The nanobody covers a mostly helical face of the small subunit of a bacterial diol dehydratase. Two helices lie side by side here, one presenting basic side chains and the other several acidic ones, with hydrophobic residues between them.

Target: MLRLGGRDQIELNFSRAAEMTKVSDKRLLEMYNALRPYRSSKQELLDIASELDGLGAPICANFVREAAENYERRKKLKGDN

Starting nanobody: QVQLVESGGGLVQAGDSLTLSCAASGRLSDIIYMGWFRQHPGKEREFVASISATGRVIYYADSVKGRFTISRDDVKNMVYLQMNSLKPEDTAVYYCAAKEGWLGARRAEKYDYWGQGTQVTVSS

Folding the sequences together gives this model.
């Protein structure tokens, strides 16, 4: 399904982050898929964020961490549906 | 697009150590995880260890924690598995694998590229 009200916090900002040039288009697309509601556990999202830090994309990493927190609070992690 | 070649397998005695190496070549820019899996005779492949492209995320199977260490050398495009305190139940064909997706770092069916395997035999 589409984004569940969190699209502003997750998807819009990834397309605009200056860091997007440091992460391949394929990795970004796969990340958008992993960030869809009910697709990832909290730890999987935190692991993605940690890897993004290592790739030189800390703004993207922080957006993923915020998504992990939001999804935990809103019961939108893998297994919550 | 990605080739993986394992080396370092062999016959050892229980308690010995052994280092497996995996040489990666080809289009590596999209790889997010590399890992080791093993296959016991008549069984499906099981997860051993995985490491992310930056080295920041590492997973181990419970059965090998504290005995095995995965590492990488980005200059040589090598991934290693240091196996200490080997047991006969570690006897298996060990496979190096690589994946492009962010999820499923411990799941063999999520890995896109595989080496040919190297035999490790641990005698009692």
């Amino acid at each position: 399904m589409l984004r569940l009200g969190g699209r502003d916090q997750i998807e819009l900002n990834f397309s605009r982050a200056a860091e997007m040039t440091k992460v391949s288009d394929k990795r970004l697309l796969e990340m958008y898929n992993a960030l869809r509601p009910y697709r990832s556990s909290k730890q999987e999202l935190l692991d993605i964020a940690s890897e993004l830090d290592g790739l030189g994309a800390p703004i993207c990493a922080n957006f993923v961490r915020e998504a992990a927190e939001n999804y935990e609070r809103r019961k939108k992690l893998k297994g919550d549906n | 697009q990605v080739q993986l070649v394992e080396s370092g397998g062999g016959l050892v005695q229980a308690g010995d150590s052994l280092t497996l190496s995996c040489a990666a070549s080809g289009r590596l820019s999209d790889i997010i995880y590399m890992g080791w899996f093993r296959q016991h005779p008549g069984k499906e492949r099981e997860f051993v260890a995985s490491i992310s492209a930056t080295g920041r995320v590492i997973y181990y199977a419970d059965s090998v924690k504290g005995r095995f260490t995965i590492s990488r050398d980005d200059v040589k495009n090598m991934v290693y598995l240091q196996m200490n305190s080997l047991k006969p139940e570690d006897t298996a064909v060990y496979y190096c694998a690589a994946k492009e997706g962010w999820l499923g770092a411990r799941r063999a069916e999520k890995y896109d590229y595989w080496g040919q395997g190297t035999q490790v035999t641990v005698s009692s």

Every structure and effect below comes from computation, and none has been confirmed by experiment. Numbering is sequential along each chain and follows no antibody scheme. Substitutions are always in the binder, and each variant is built on and compared with the reference, the best design so far.

## Variant 1: position 33

Judged against the reference, Tyr33→Arg confers greatly diminished predicted binding. The CDR1 tyrosine only grazes target Asp47, yet with arginine no reliable pose emerges. So slight a contact cannot explain the loss; the ring may instead support the binder's own loops.

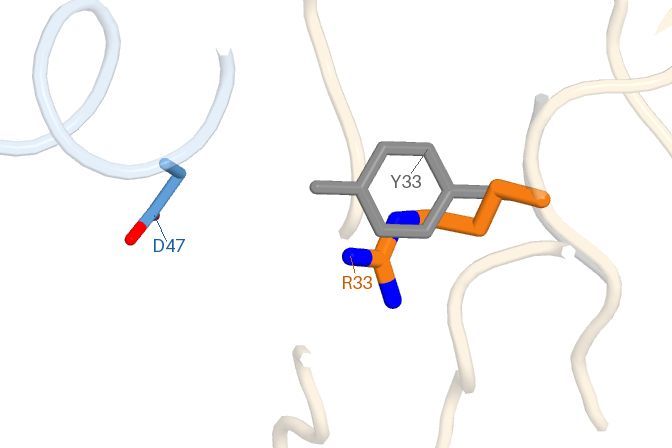
Tyr33→Arg overlaid on the reference pose near target Asp47, with the old side chain gray, the new one orange and target residues blue. Only one of the repeated predictions is pictured each time, with dashes for its possible hydrogen bonds; a bond that most other predictions lack is treated as absent in the text.

## Variant 2: positions 31 and 33

In simulations, the variant with Ile31→Val and Tyr33→Glu is predicted to bind far less favorably. Ile31 had hydrogen-bonded to target Arg27 through its backbone, but the variant cannot be placed with confidence. Glutamate could repel target Asp47, although the two substitutions cannot be judged separately.

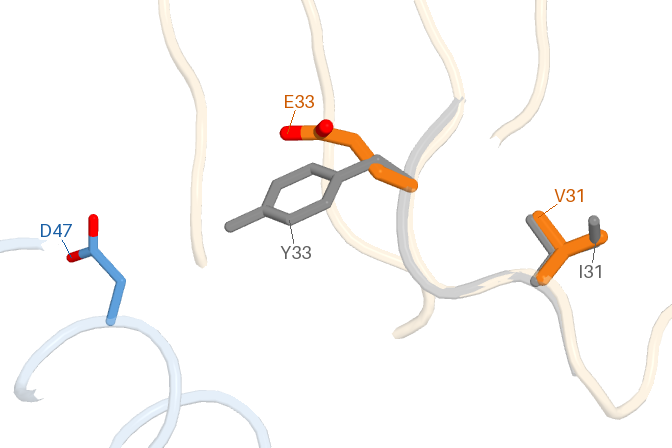
Ile31→Val and Tyr33→Glu overlaid on the reference pose, with target Asp47.

## Variant 3: positions 102 and 103

Following Trp102→Lys and Leu103→Tyr, the modelled complex is much less stable and has no dependable pose. In the reference, CDR3's Trp102 bridges both helices, lying against target Arg27, Glu30, Met31, Ile48, Glu51 and Leu52, while Leu103 meets target Ala34 and Glu44. Lysine probably fills that partly hydrophobic groove poorly, though the larger tyrosine may also contribute.

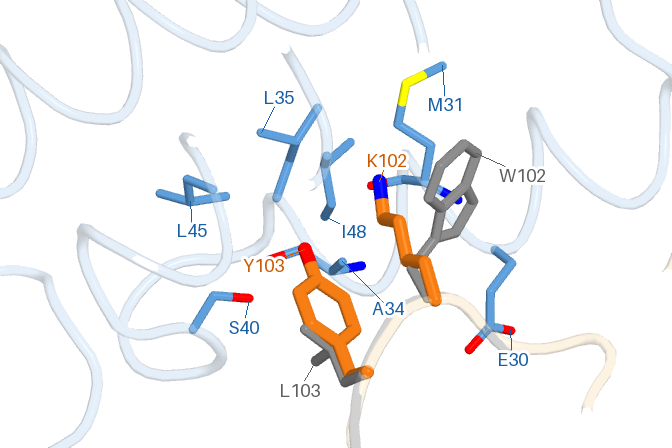
Trp102→Lys and Leu103→Tyr overlaid on the reference pose, with target residues including Glu30, Met31, Ala34 and Ile48.

## Variant 4: position 56

For Arg56→Ala, predicted binding is higher, and this variant becomes the reference. The CDR2 arginine rested on target Asp53 and Gly54 without forming a salt bridge; alanine sits against target Ser50. Binder Tyr59 gains packing on target Asp47, while binder Ser29 loses its backbone bond to target Arg27. Shedding a flexible, charged side chain may let the loop settle.

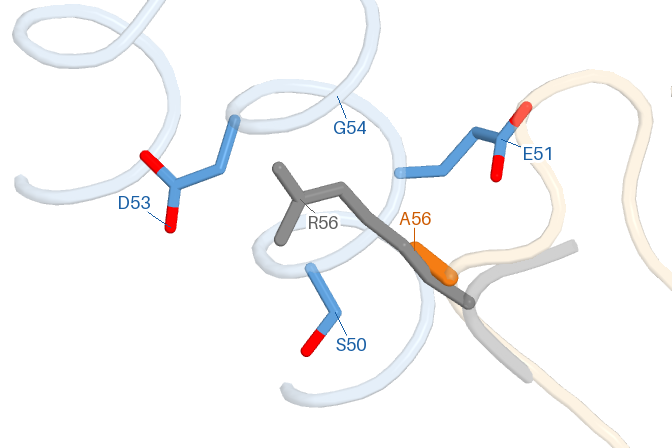
Arg56→Ala beside target Ser50, Glu51, Asp53 and Gly54.

## Variant 5: positions 32 and 55

Per the model, predicted binding after Ile32→Ala and Gly55→Ala moves upward, and both are carried forward. Position 32 goes from packing on target Arg27 to brushing Arg27 and Glu51, and position 55 loses its faint contact with target Glu51. Binder Asp30 and Trp102 lose hydrogen bonds to target Ser24 and Arg27, respectively, and Tyr59 loses its new packing. The contacts do not explain the gain, and neither substitution can be credited alone.

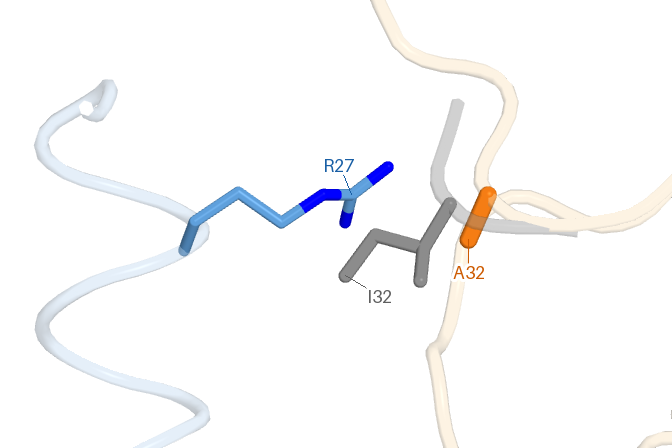
Ile32→Ala beside target Arg27.

## Variant 6: position 101

Against the reference, Gly101→Ser confers improved predicted binding and is retained. Both residues make only glancing contact with target Arg27 and Glu30, but binder Tyr59 regains its packing on target Asp47. Serine allows fewer backbone conformations than glycine, so it may steady CDR3 beside Trp102.

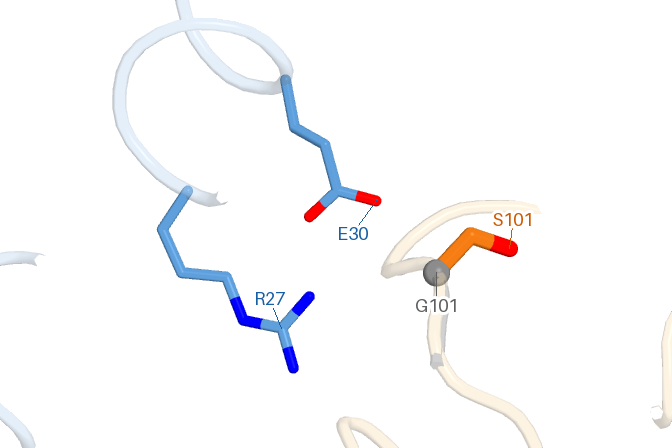
Gly101→Ser beside target Arg27 and Glu30.

## Variant 7: positions 32 and 59

In simulations, the variant with Ala32→Gln and Tyr59→Asn is predicted to bind less favorably. Where alanine skimmed target Arg27, glutamine lies against target Glu51 and hydrogen-bonds to it. The shorter Asn59 gives up tyrosine's hydrogen bond and packing with target Asp47. A new hydrogen bond evidently does not guarantee a net gain.

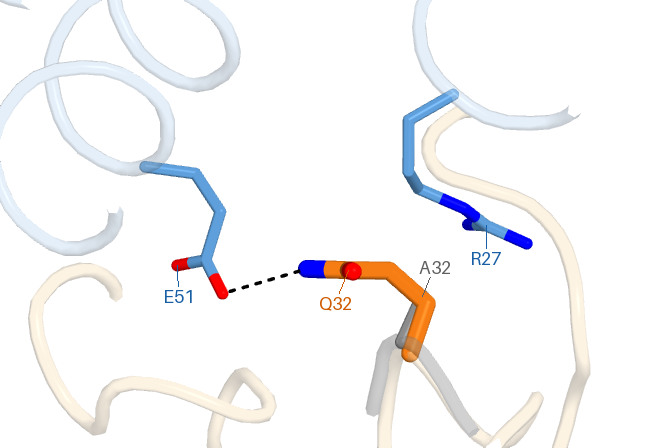
Ala32→Gln beside target Arg27 and Glu51.

## Variant 8: position 33

Following Tyr33→Asn, the predicted complex is far less stable. The light touch on target Asp47 disappears, with nothing lasting in its place. Positive, negative and neutral replacements have now all accompanied large losses, which suggests that the ring's shape matters more than charge.

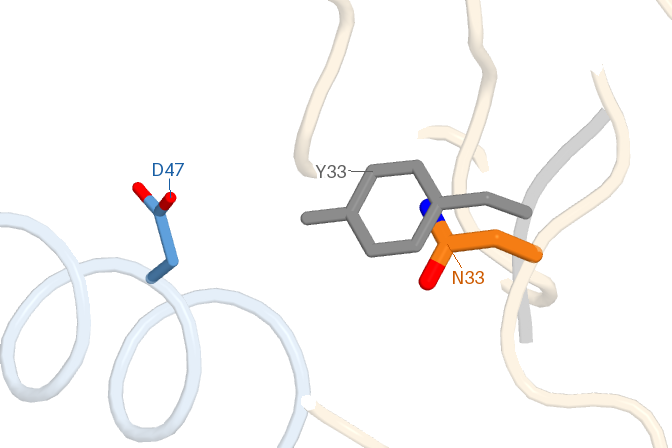
Tyr33→Asn near target Asp47.

## Variant 9: position 57

For Val57→Lys, computed binding is much lower. Valine packs against target Asp47; lysine keeps that contact, reaches target Ser50 and adds a salt bridge to Asp47. These contacts do not account for the drop. Perhaps compact, branched valine shapes CDR2 in a way that a flexible lysine cannot.

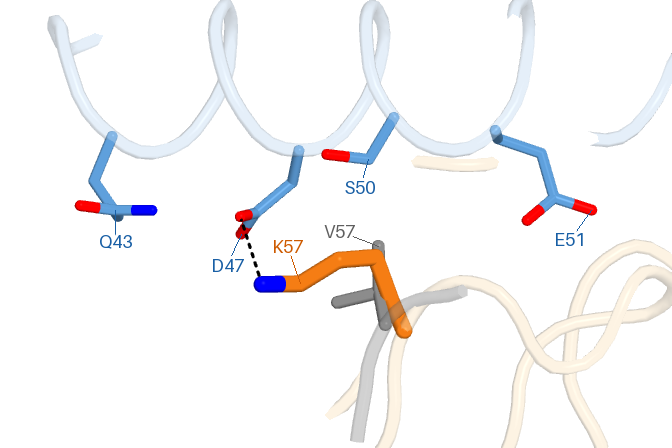
Val57→Lys beside target Gln43, Asp47, Ser50 and Glu51.

## Variant 10: positions 52 and 53

Per the model, expected binding after Ser52→Arg and Ala53→Asp moves sharply downward, leaving no trustworthy pose. Both original residues hydrogen-bond to target Glu51, Ala53 through its backbone. Arginine may be too bulky for this close fit, and aspartate would put negative charge near the glutamate.

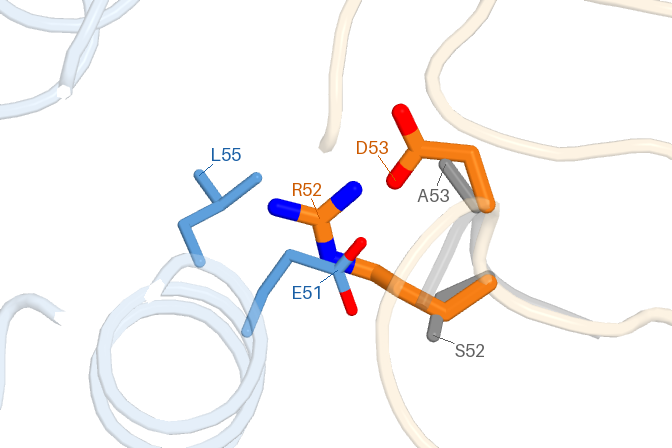
Ser52→Arg and Ala53→Asp overlaid on the reference pose, with target Glu51 and Leu55.

## Variant 11: position 100

Judged against the reference, Glu100→Trp confers diminished predicted binding. The backbone hydrogen bond to target Arg27 survives, but the salt bridge with target Lys26 is gone. This basic edge of the site appears to prefer a complementary charge to aromatic bulk.

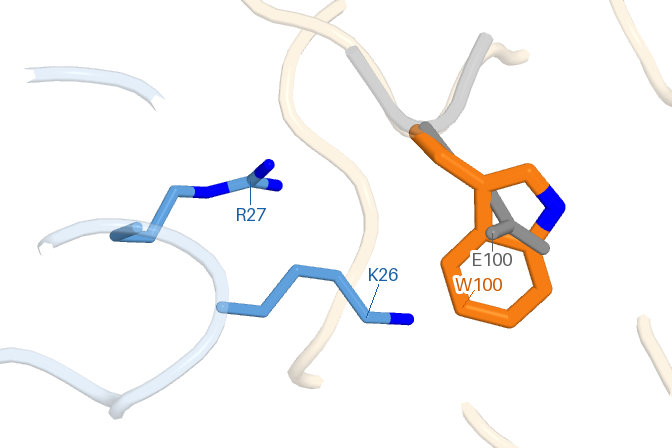
Glu100→Trp beside target Lys26 and Arg27.

## Variant 12: position 101

In simulations, the Ser101→Thr variant is expected to bind about as favorably as the reference, which keeps serine. Threonine grazes the same target residues, Arg27 and Glu30, and binder Glu100 gains a backbone bond to target Lys26. The extra methyl group seems tolerated but unrewarded.

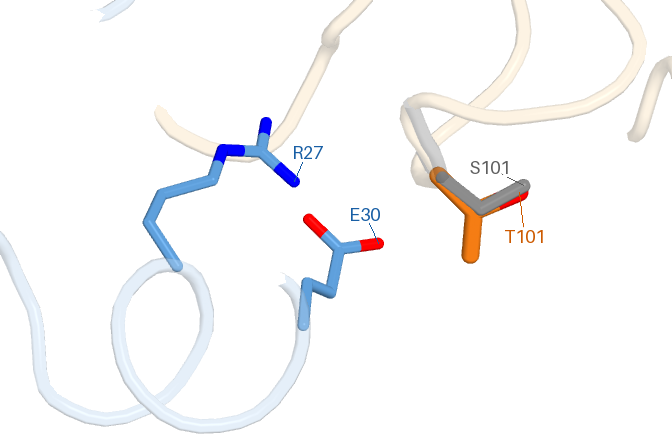
Ser101→Thr beside target Arg27 and Glu30.

## Variant 13: position 56

Following Ala56→Tyr, the modelled complex is about equally stable, so alanine stays. Tyrosine extends the contact from target Ser50 to Asp53 and Gly54 without benefit. Since a large ring fits, the earlier drawback of arginine was probably charge or flexibility rather than size.

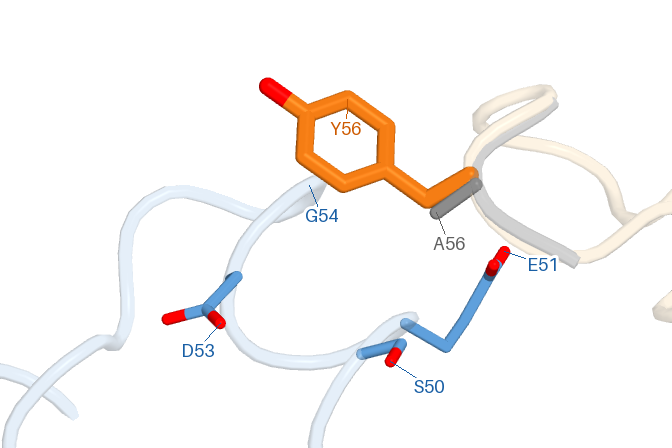
Ala56→Tyr beside target Ser50, Glu51, Asp53 and Gly54.

## Variant 14: position 30

For Asp30→Asn, predicted binding is steady, and the reference is unchanged. Asparagine preserves the backbone hydrogen bond to target Arg27 and adds packing on target Lys26. A bond made through the backbone needs no side-chain charge, which may explain the tolerance.

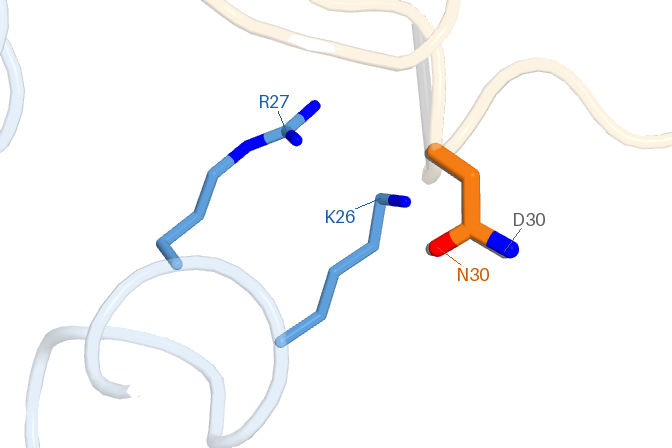
Asp30→Asn beside target Lys26 and Arg27.

## Variant 15: position 52

Per the model, predicted binding after Ser52→Ala moves steeply downward. Removing the hydroxyl removes its hydrogen bond to target Glu51. The backbone bonds from binder Ala53 and Thr54 to that glutamate also vanish, as does Tyr59's packing on target Asp47. This single hydroxyl appears to organize CDR2 around the carboxylate.

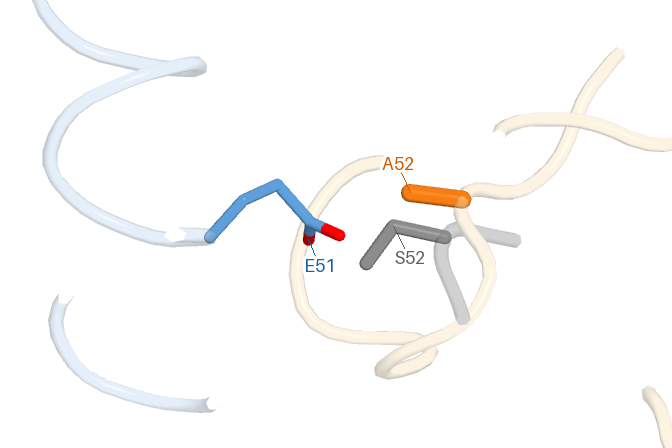
Ser52→Ala beside target Glu51.

## Variant 16: positions 52 and 100

Against the reference, Ser52→Ala with Glu100→Leu confers greatly diminished predicted binding, and no convincing pose is found. The pair removes the hydroxyl that bonds to target Glu51 and the charge that pairs with target Lys26. Ser52→Ala is very costly alone, so leucine's share is uncertain.

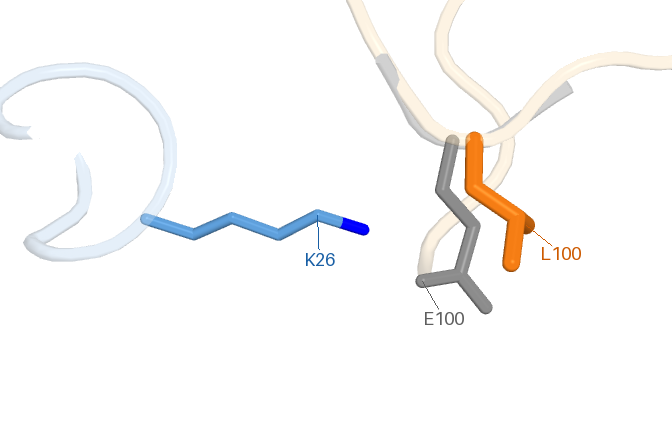
Glu100→Leu near target Lys26.

## Variant 17: positions 53 and 57

In simulations, the variant with Ala53→Val and Val57→Ser is predicted to bind far less favorably. Position 53 loses its backbone bond to target Glu51, as does binder Thr54. Ser57 trades packing on target Asp47 for a hydrogen bond to Glu51, and binder Tyr59 also stops packing on Asp47. Either substitution could be distorting the loop.

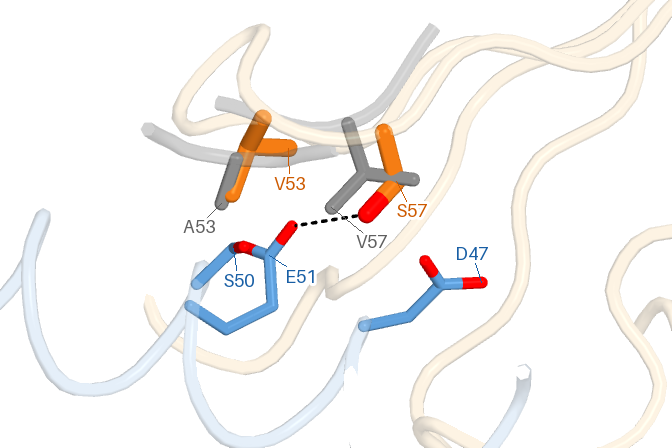
Ala53→Val and Val57→Ser beside target Asp47, Ser50 and Glu51.

## Variant 18: position 59

Following Tyr59→Asn, the predicted complex is about equally stable, and tyrosine is kept. Asparagine loses both the hydrogen bond and the packing with target Asp47, so these seem dispensable. The loss in variant 7 therefore points to Ala32→Gln, alone or in combination with Asn59.

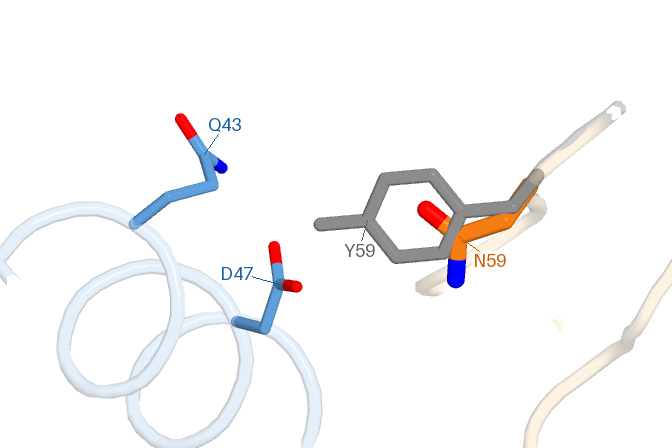
Tyr59→Asn near target Gln43 and Asp47.

## The resulting design

The best design is variant 6, which carries Ile32→Ala, Gly55→Ala, Arg56→Ala and Gly101→Ser. Its interface is modelled with confidence, and its predicted binding is far better than that of the start.

Final nanobody: QVQLVESGGGLVQAGDSLTLSCAASGRLSDIAYMGWFRQHPGKEREFVASISATAAVIYYADSVKGRFTISRDDVKNMVYLQMNSLKPEDTAVYYCAAKESWLGARRAEKYDYWGQGTQVTVSS

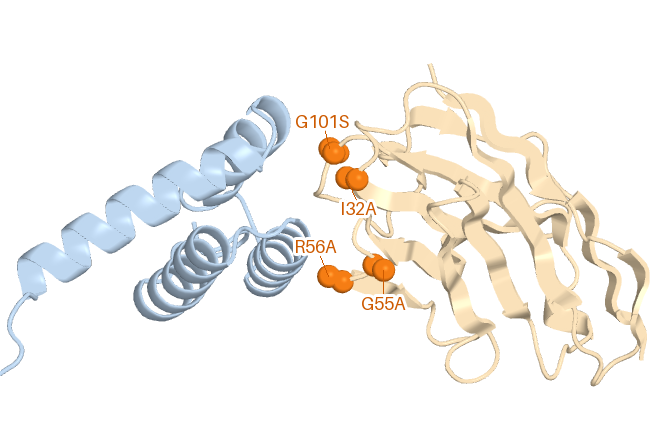
The whole final complex, with the target pale blue, the binder pale orange and the side chains that differ from the start as orange spheres.

The predictions favor a binder that surrounds target Glu51 with hydrogen bonds from the Ser52 hydroxyl, the Ala53 backbone and both the backbone and side chain of Thr54. In CDR3 they favor an acidic residue at 100 opposite target Lys26. They also favor keeping Trp102 across target Met31, Ile48 and Leu52, with Leu103 beside it on target Glu44 and Ile48, although this pair was only changed together.

Around these anchors, the model prefers aromatic Tyr33, compact Val57, a small residue at 32, an uncharged one at 56 and serine or threonine at 101. Positions 30 and 59 accept asparagine. The changes to avoid are stripping the hydroxyl at 52, crowding the turn at 52 and 53, replacing the ring at 33, and placing a long basic side chain at 33, 56 or 57 merely because an acidic target residue lies nearby.